# Mutating a minibinder against ribosomal protein uS10

Target, small ribosomal subunit protein uS10 from Leishmaniinae: MDYPKKNQAAPAEGQTVRLTITSRNAKAVESVTSQLLTRARDEKVTIHGPVRLPTRTLKITTRKTPCGNGTNTWDTFELKIYKRIIDLHAPTEQVKKITSFTMESGVDVSITILDR

Starting minibinder, 64 residues: GEYLNIYVRLEDPEPIIIRMVREFLREIARKKLGAEDVEVEKFVEIKSEKEGEAELEFFFRSNQ

Computed backbone of the complex, before any changes:
């Protein structure tokens, strides 16, 4: 009763997974990006990037309640958002291993599976 | 608890951006209310007069 093993060698092969690293802190983005690259290299996956996306500058205008005698009491803040992307060619399970570490606070890493 | 409402105007408010703004505003609210424990009760999205913009009002409450 011989069942030949016709399993595909890599059922999750060819998956492109995009890591998007977003933060308000440029140094934190660089640090987390470097950690991700190092871990990806240790896992011996194919890496593309990092790609620096244009920095978003958000203008945040805050208003206080209308009560109070401070006319023109608006506070305006600038919040810069730094983004970088790294594309990995690896199964999703391996990407989860690469991203399983304590990241610096204020950094968000988003995982997107590209349809290819 | 004490309340603080903060009005914000954002361009292209992706969910990740809104989350980062919310946490930034929580820090501001913590200082203005003089409280360490500040809860975001809710926020309301208000239709903006410009396309690609959103106006948000965040409601903060201290738990003291």
């Amino acid at each position: 009763m011989d069942y030949p093993k016709k399993n595909q060698a890599a059922p999750a092969e060819g998956q492109t997974v995009r890591l998007t690293i977003t933060s308000r802190n440029a140094k934190a983005v660089e640090s987390v990006t470097s950690q991700l690259l190092t871990r990806a290299r240790d896992e011996k996956v194919t890496i593309h990037g990092p790609v620096r996306l244009p920095t978003r500058t958000l203008k945040i205008t805050t208003r206080k309640t209308p009560c109070g005698n401070g006319t023109n009491t608006w506070d305006t803040f600038e919040l810069k958002i730094y983004k970088r992307i790294i594309d990995l060619h690896a199964p999703t399970e391996q990407v989860k291993k690469i991203t399983s570490f304590t990241m610096e606070s204020g950094v968000d890493v988003s995982i997107t599976i590209l349809d290819r | 608890g004490e309340y603080l409402n903060i009005y914000v105007r954002l361009e292209d408010p992706e969910p990740i951006i809104i989350r980062m703004v919310r946490e930034f505003l929580r820090e501001i609210a913590r200082k203005k209310l003089g409280a360490e424990d500040v809860e975001v009760e809710k926020f309301v999205e208000i239709k903006s007069e410009k396309e690609g913009e959103a106006e948000l009002e965040f409601f903060f409450r201290s738990n003291q």

The site lay mainly on the target's strands. The binder's first strand ran along target R56, I60, T62 and R63, while its first helix covered a hydrophobic patch formed by target L58, I60, F77, L79 and I81. Salt bridges reached target R63, D75, K83 and D108.

All structures and binding outcomes here were predicted by computer, and none was measured. Each mutant was built on the baseline, the best design up to that point, and mutated positions always refer to the binder.

## I to W at position 28

Binder I28, in the helix, rested against target F77. With W in its place, predicted affinity was neither raised nor lowered relative to the baseline. The larger ring kept that contact and reached target T62 and K64, but the extra surface apparently added little.

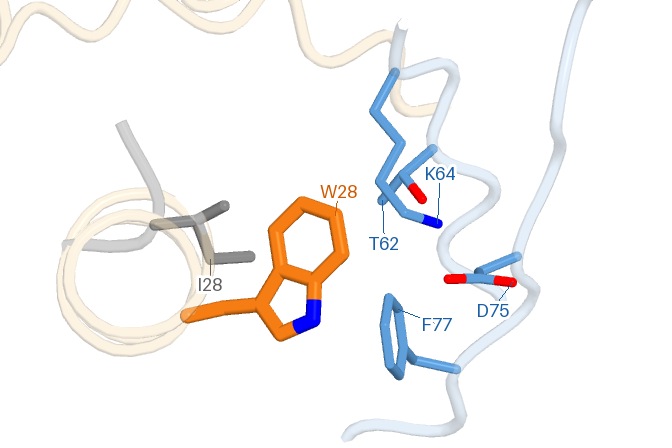
I to W at position 28, with the old side chain gray, the new one orange, and target T62, K64, D75 and F77 blue. Here and below, any dashes link polar atoms that lie close in one sampled model; only those that persist from model to model count as bonds in the text.

## I to L at position 6, E to D at position 14

Binder I6, in the first strand, touched target T62, and loop residue E14 formed a salt bridge with target K83. The pair of mutations was neutral for predicted binding. L6 kept its contact, while the shorter D14 lost the bridge, which therefore seemed dispensable.

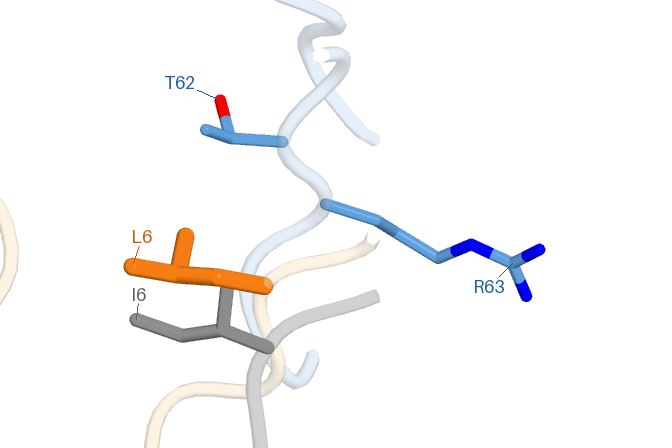
I to L at position 6, beside target T62 and R63.

## R to G at position 19

Helix residue R19 paired with target D108. Introducing G gave no real shift in computed binding. The salt bridge disappeared, suggesting that it had contributed little.

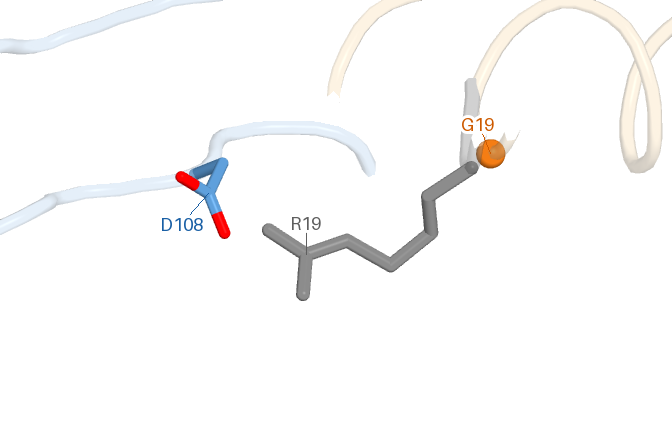
R to G at position 19, near target D108.

## E to P at position 11, I to V at position 17

Strand residue E11 made a backbone hydrogen bond with target R56, and helix residue I17 lay against target L58 and I81. The predicted verdict on this mutant was inconsequential. P11 preserved the hydrogen bond, and the smaller V17 retained only target I81.

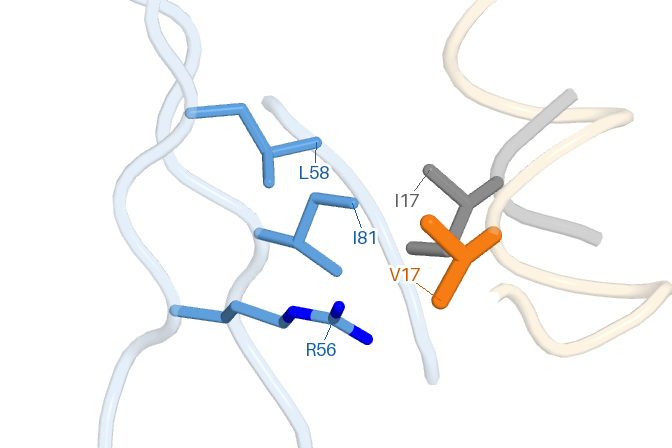
I to V at position 17, with target R56, L58 and I81.

## N to W at position 5, Y to D at position 7, D to E at position 12

In the first strand, Y7 leaned on target R63 and N5 grazed it, while loop residue D12 brushed target R56. Modelled affinity stayed level with the baseline. None of the new side chains made more than glancing contact, and the starting design remained the baseline.

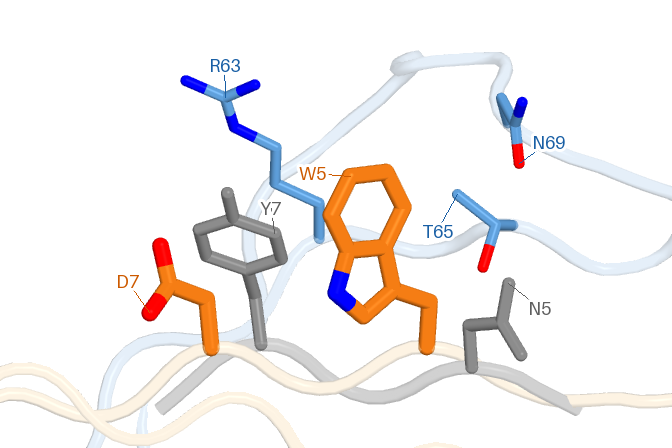
N to W at position 5 and Y to D at position 7, near target R63, T65 and N69.

## L to A at position 25

Helix residue L25 only skimmed target I60 and T62. Shortening it to A was favorable for predicted binding, and this mutant became the baseline.

A25 made no lasting target contact, but binder Y7 now met target W74 and binder F24 met target E78. Removing bulk may have let the helix and strand settle better onto the target, and alanine also suits a helix well.

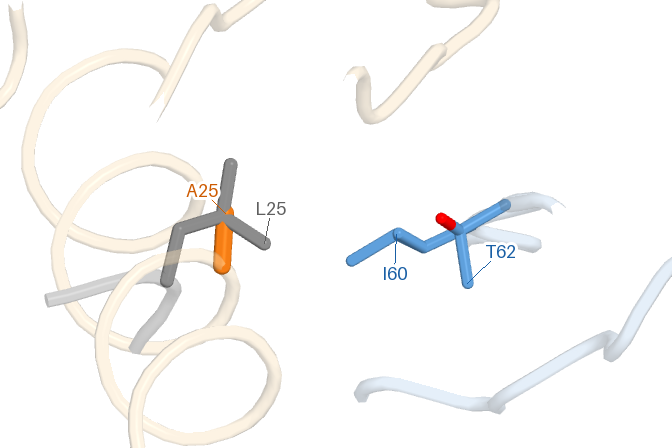
L to A at position 25, near target I60 and T62.

## N to E at position 5, Y to R at position 7, I to V at position 16

Binder N5 and Y7 made backbone hydrogen bonds with target T62 and T61, respectively, and Y7 also touched target W74. Helix residue I16 sat against target T22 and D108. Introducing the three mutations left predicted binding about where it was.

E5 gained backbone pairing and a salt bridge with target R63, and binder E2 and Y3 engaged target K64 and T65. R7 kept its backbone bond but lost target W74, so gains and losses may have cancelled.

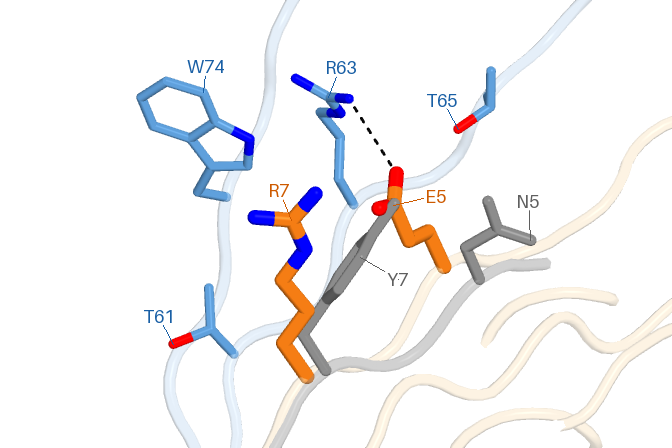
Y to R at position 7 and N to E at position 5, with target T61, R63, T65 and W74.

## I to A at position 6, I to V at position 16

In this baseline, binder I6 only grazed target I60, T61 and T62, while I16 contacted target T22 and D108. The computed verdict was strongly beneficial, and both mutations were carried forward.

The smaller residues kept the same contacts, but the binder's N-terminal end engaged: E2 bridged to target K64, Y3 paired with the backbone of target T65, and L4 settled on target T62. Less bulk plausibly let the strands lie closer. V16 had already appeared in a neutral mutant, which hinted at a role for A6, though neither mutation was tested alone.

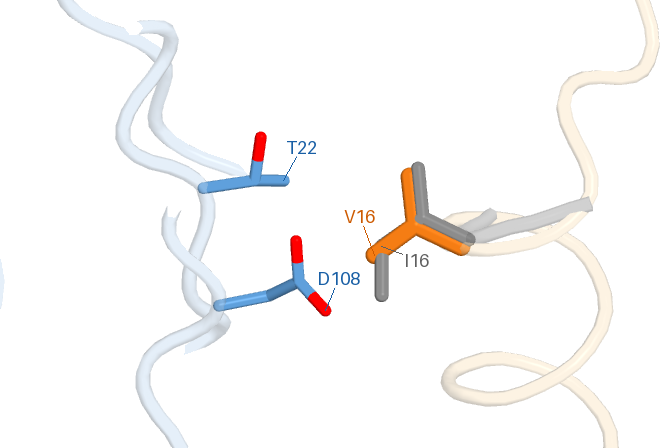
I to V at position 16, beside target T22 and D108.

## R to E at position 9, D to S at position 12, F to Y at position 24

Strand residue R9 brushed target L58 and K59, and D12 brushed target R56. Helix residue F24 nestled among target R24, I60, F77, E78 and L79. Relative to the baseline, predicted affinity was lowered.

E9 and S12 stayed peripheral, and Y24 hydrogen-bonded to the backbone of target E78. Binder I28 shifted from target T62 to I60, while binder Y7 and K32 lost hydrogen bonds to target R63 and K64. Those losses may have mattered, but no single mutation could be blamed.

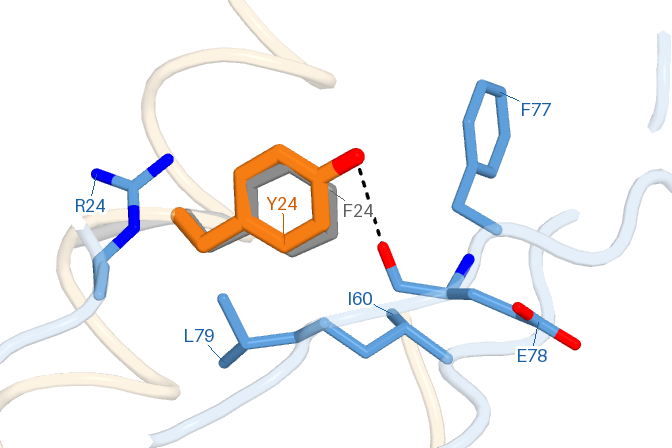
F to Y at position 24, among target R24, I60, F77, E78 and L79.

## N to Q at position 5, M to F at position 20

Binder N5 paired with the backbone of target R63, and helix residue M20 covered target T22, S23 and R24. The mutations were neutral for modelled binding. Q5 added a hydrogen bond to target R63 as binder Y7 lost its own. F20 spread onto target G106 and D108 without evident benefit.

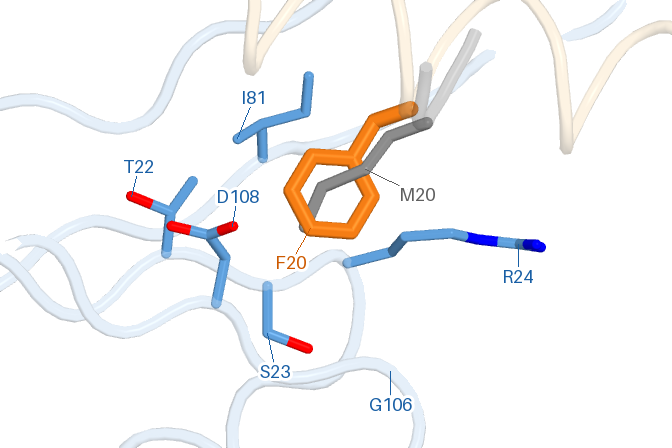
M to F at position 20, with target T22, S23, R24, I81, G106 and D108.

## E to I at position 53

Binder E53, in the third strand, had no stable contact with the target. Introducing I produced no shift in expected binding. It made no contact either, consistent with a position outside the interface.

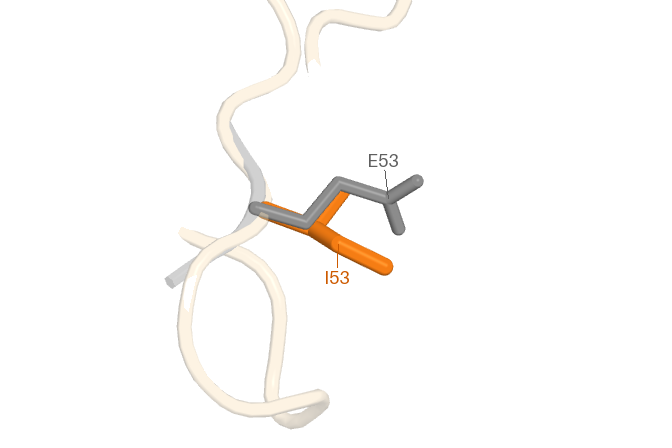
E to I at position 53, with no target residue close enough to show.

## N to Q at position 5, V to L at position 44

Binder N5 paired with target R63, while V44, in the second strand, lacked a steady target partner. The mutant was predicted to be inconsequential. Q5 kept the backbone pairing and L44 stayed unengaged. Binder Y7 again lost its hydrogen bond to target R63, apparently at little cost.

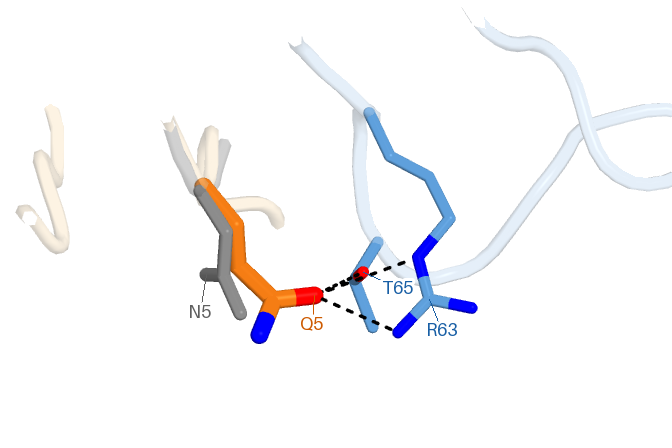
N to Q at position 5, beside target R63 and T65.

## N to D at position 5, A to S at position 6, M to Q at position 20

Binder N5 paired with target R63, A6 skimmed target I60 to T62, and M20 covered target T22 to R24. Computed affinity fell below that of the baseline.

New polar contacts did form: D5 bridged to target R63, S6 bonded to target T62, and Q20 bonded to target D108 and nearby backbone. However, binder E2 lost its bridge to target K64, and Y3 its pairing with target T65. Polar groups must shed water to bind, and the new bonds may not have repaid that cost or the loosened strand end.

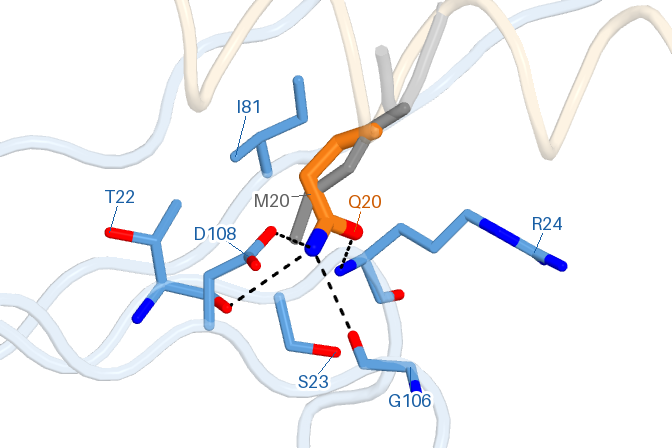
M to Q at position 20, with target T22, S23, R24, I81, G106 and D108.

## N to Q at position 5, F to Y at position 24

Binder N5 paired with target R63, and F24 occupied the patch around target I60, F77 and L79. This combination was neutral for predicted binding. Q5 added hydrogen bonds to target R63 and T65, and Y24 again bonded to the backbone of target E78. Tyrosine thus seemed tolerated, pointing to position 9 or 12 in its earlier, unfavorable combination.

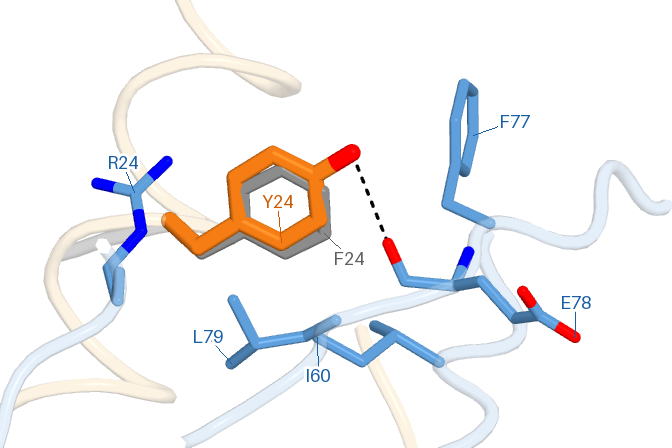
F to Y at position 24, beside target R24, I60, F77, E78 and L79.

## E to H at position 2, R to H at position 19

Binder E2, in the N-terminal loop, bridged to target K64, as R19 did to target D108. Introducing both histidines brought no appreciable change in modelled binding. H2 only brushed target T65 and C67, and H19 found no steady partner, so neither salt bridge appeared essential.

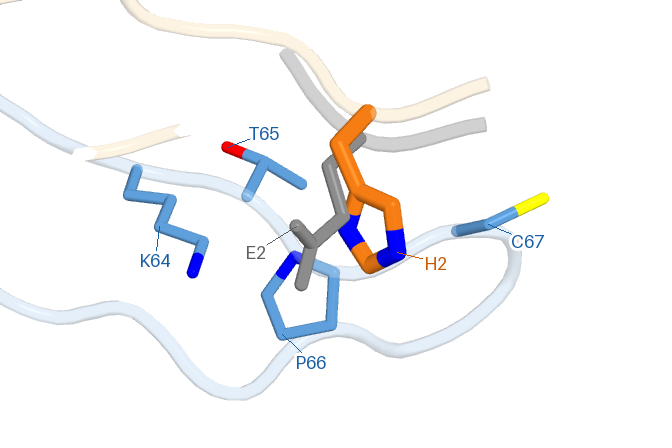
E to H at position 2, near target K64, T65, P66 and C67.

## E to G at position 2, F to Y at position 24, F to L at position 59

Binder E2 held target K64, F24 sat on the hydrophobic patch, and F59, in the third strand, had no lasting target contact. The predicted verdict was beneficial, and all three mutations entered the baseline.

Neither G2 nor L59 engaged the target, and Y24 kept target R24, I60 and L79. Binder N5 replaced Y7 in hydrogen-bonding to target R63. These contacts did not explain the gain, and no mutation could be singled out.

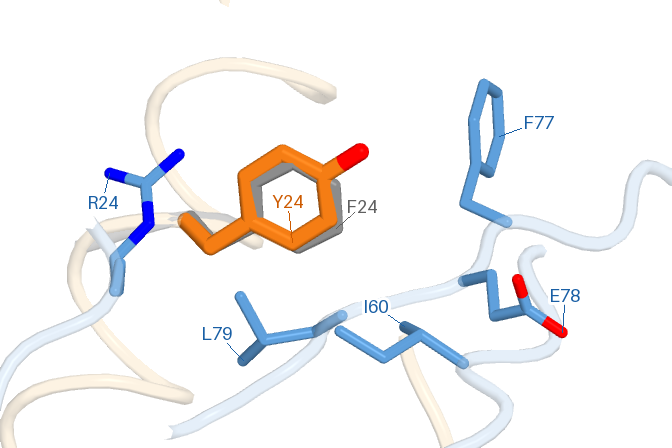
F to Y at position 24, shown with target R24, I60, F77, E78 and L79.

## L to K at position 4, Y to A at position 7

Strand residue L4 rested on target T62, while Y7 paired with the backbone of target T61 and leaned on target W74. Relative to the baseline, predicted affinity was sharply lowered.

K4 made only glancing contacts, and A7 kept the backbone bond but lost target W74. Binder Y3, N5 and K32 also lost hydrogen bonds. A positive charge near target R63 and K64, together with the missing ring, may have loosened the strand.

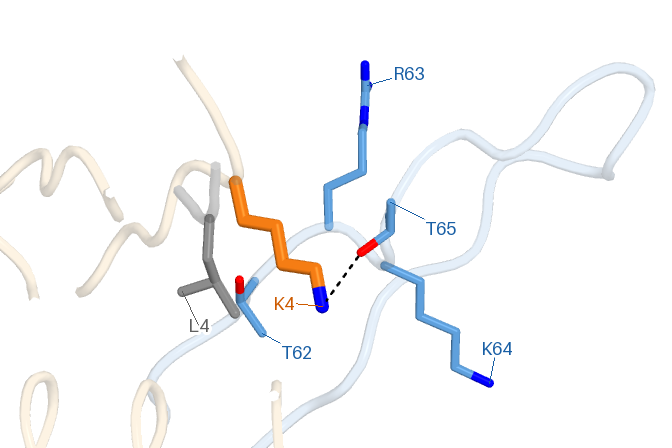
L to K at position 4, near target T62, R63, K64 and T65.

## Y to V at position 7, L to W at position 33

Binder Y7 lay against target W74, and helix residue L33 against target K64. The mutations were strongly unfavorable for computed binding.

V7 kept its backbone bond but lost target W74, the bulky W33 only grazed target K64, and binder N5 lost a hydrogen bond to target R63. Both steep declines involved removing Y7, suggesting that its ring mattered in this baseline. D and R had been tolerated there in earlier backgrounds, however, so the accompanying mutations could also have been responsible.

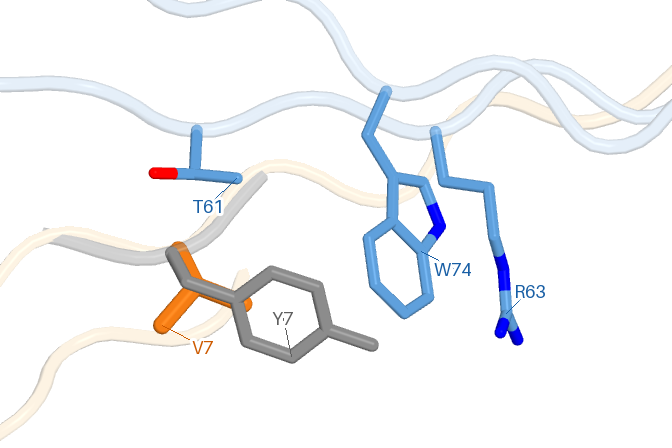
Y to V at position 7, with target T61, R63 and W74.

## The final design

The best design carried G2, A6, V16, Y24, A25 and L59. It was predicted to bind far better than the start, with a confidently modelled interface.

Final sequence: GGYLNAYVRLEDPEPVIIRMVREYAREIARKKLGAEDVEVEKFVEIKSEKEGEAELEFLFRSNQ

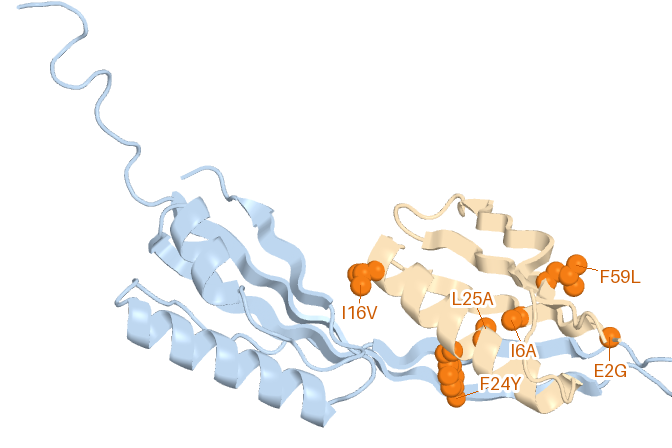
The final complex, with the target pale blue, the binder pale orange, and side chains that differ from the start as orange spheres.

## What this target wants from a binder

The predictions favored a strand that paired with the target's own, through the backbones of binder Y3, N5 and Y7 against target T65, R63 and T61. Nonpolar L4, V8 and L10 covered target T62, I60 and L58, and aromatic Y7 met target W74. Position 5 accepted varied side chains, as expected for a backbone contact.

On the helix, the favored design set hydrophobic residues at positions 17, 20, 21 and 28, and an aromatic ring at 24, over target I60, F77, L79 and I81. Binder K32 and L33 held the edge at target D75 and K64. Predicted gains came mostly with smaller side chains: A25 alone, and A6 together with V16. Larger rings at 20 or 28 brought no evident benefit, and salt bridges from positions 2, 14 and 19 appeared optional.

The predictions argued most strongly against replacing Y7 together with L4 or L33. They also disfavored the polar set D5, S6 and Q20, and the combination of E9 and S12 with Y24.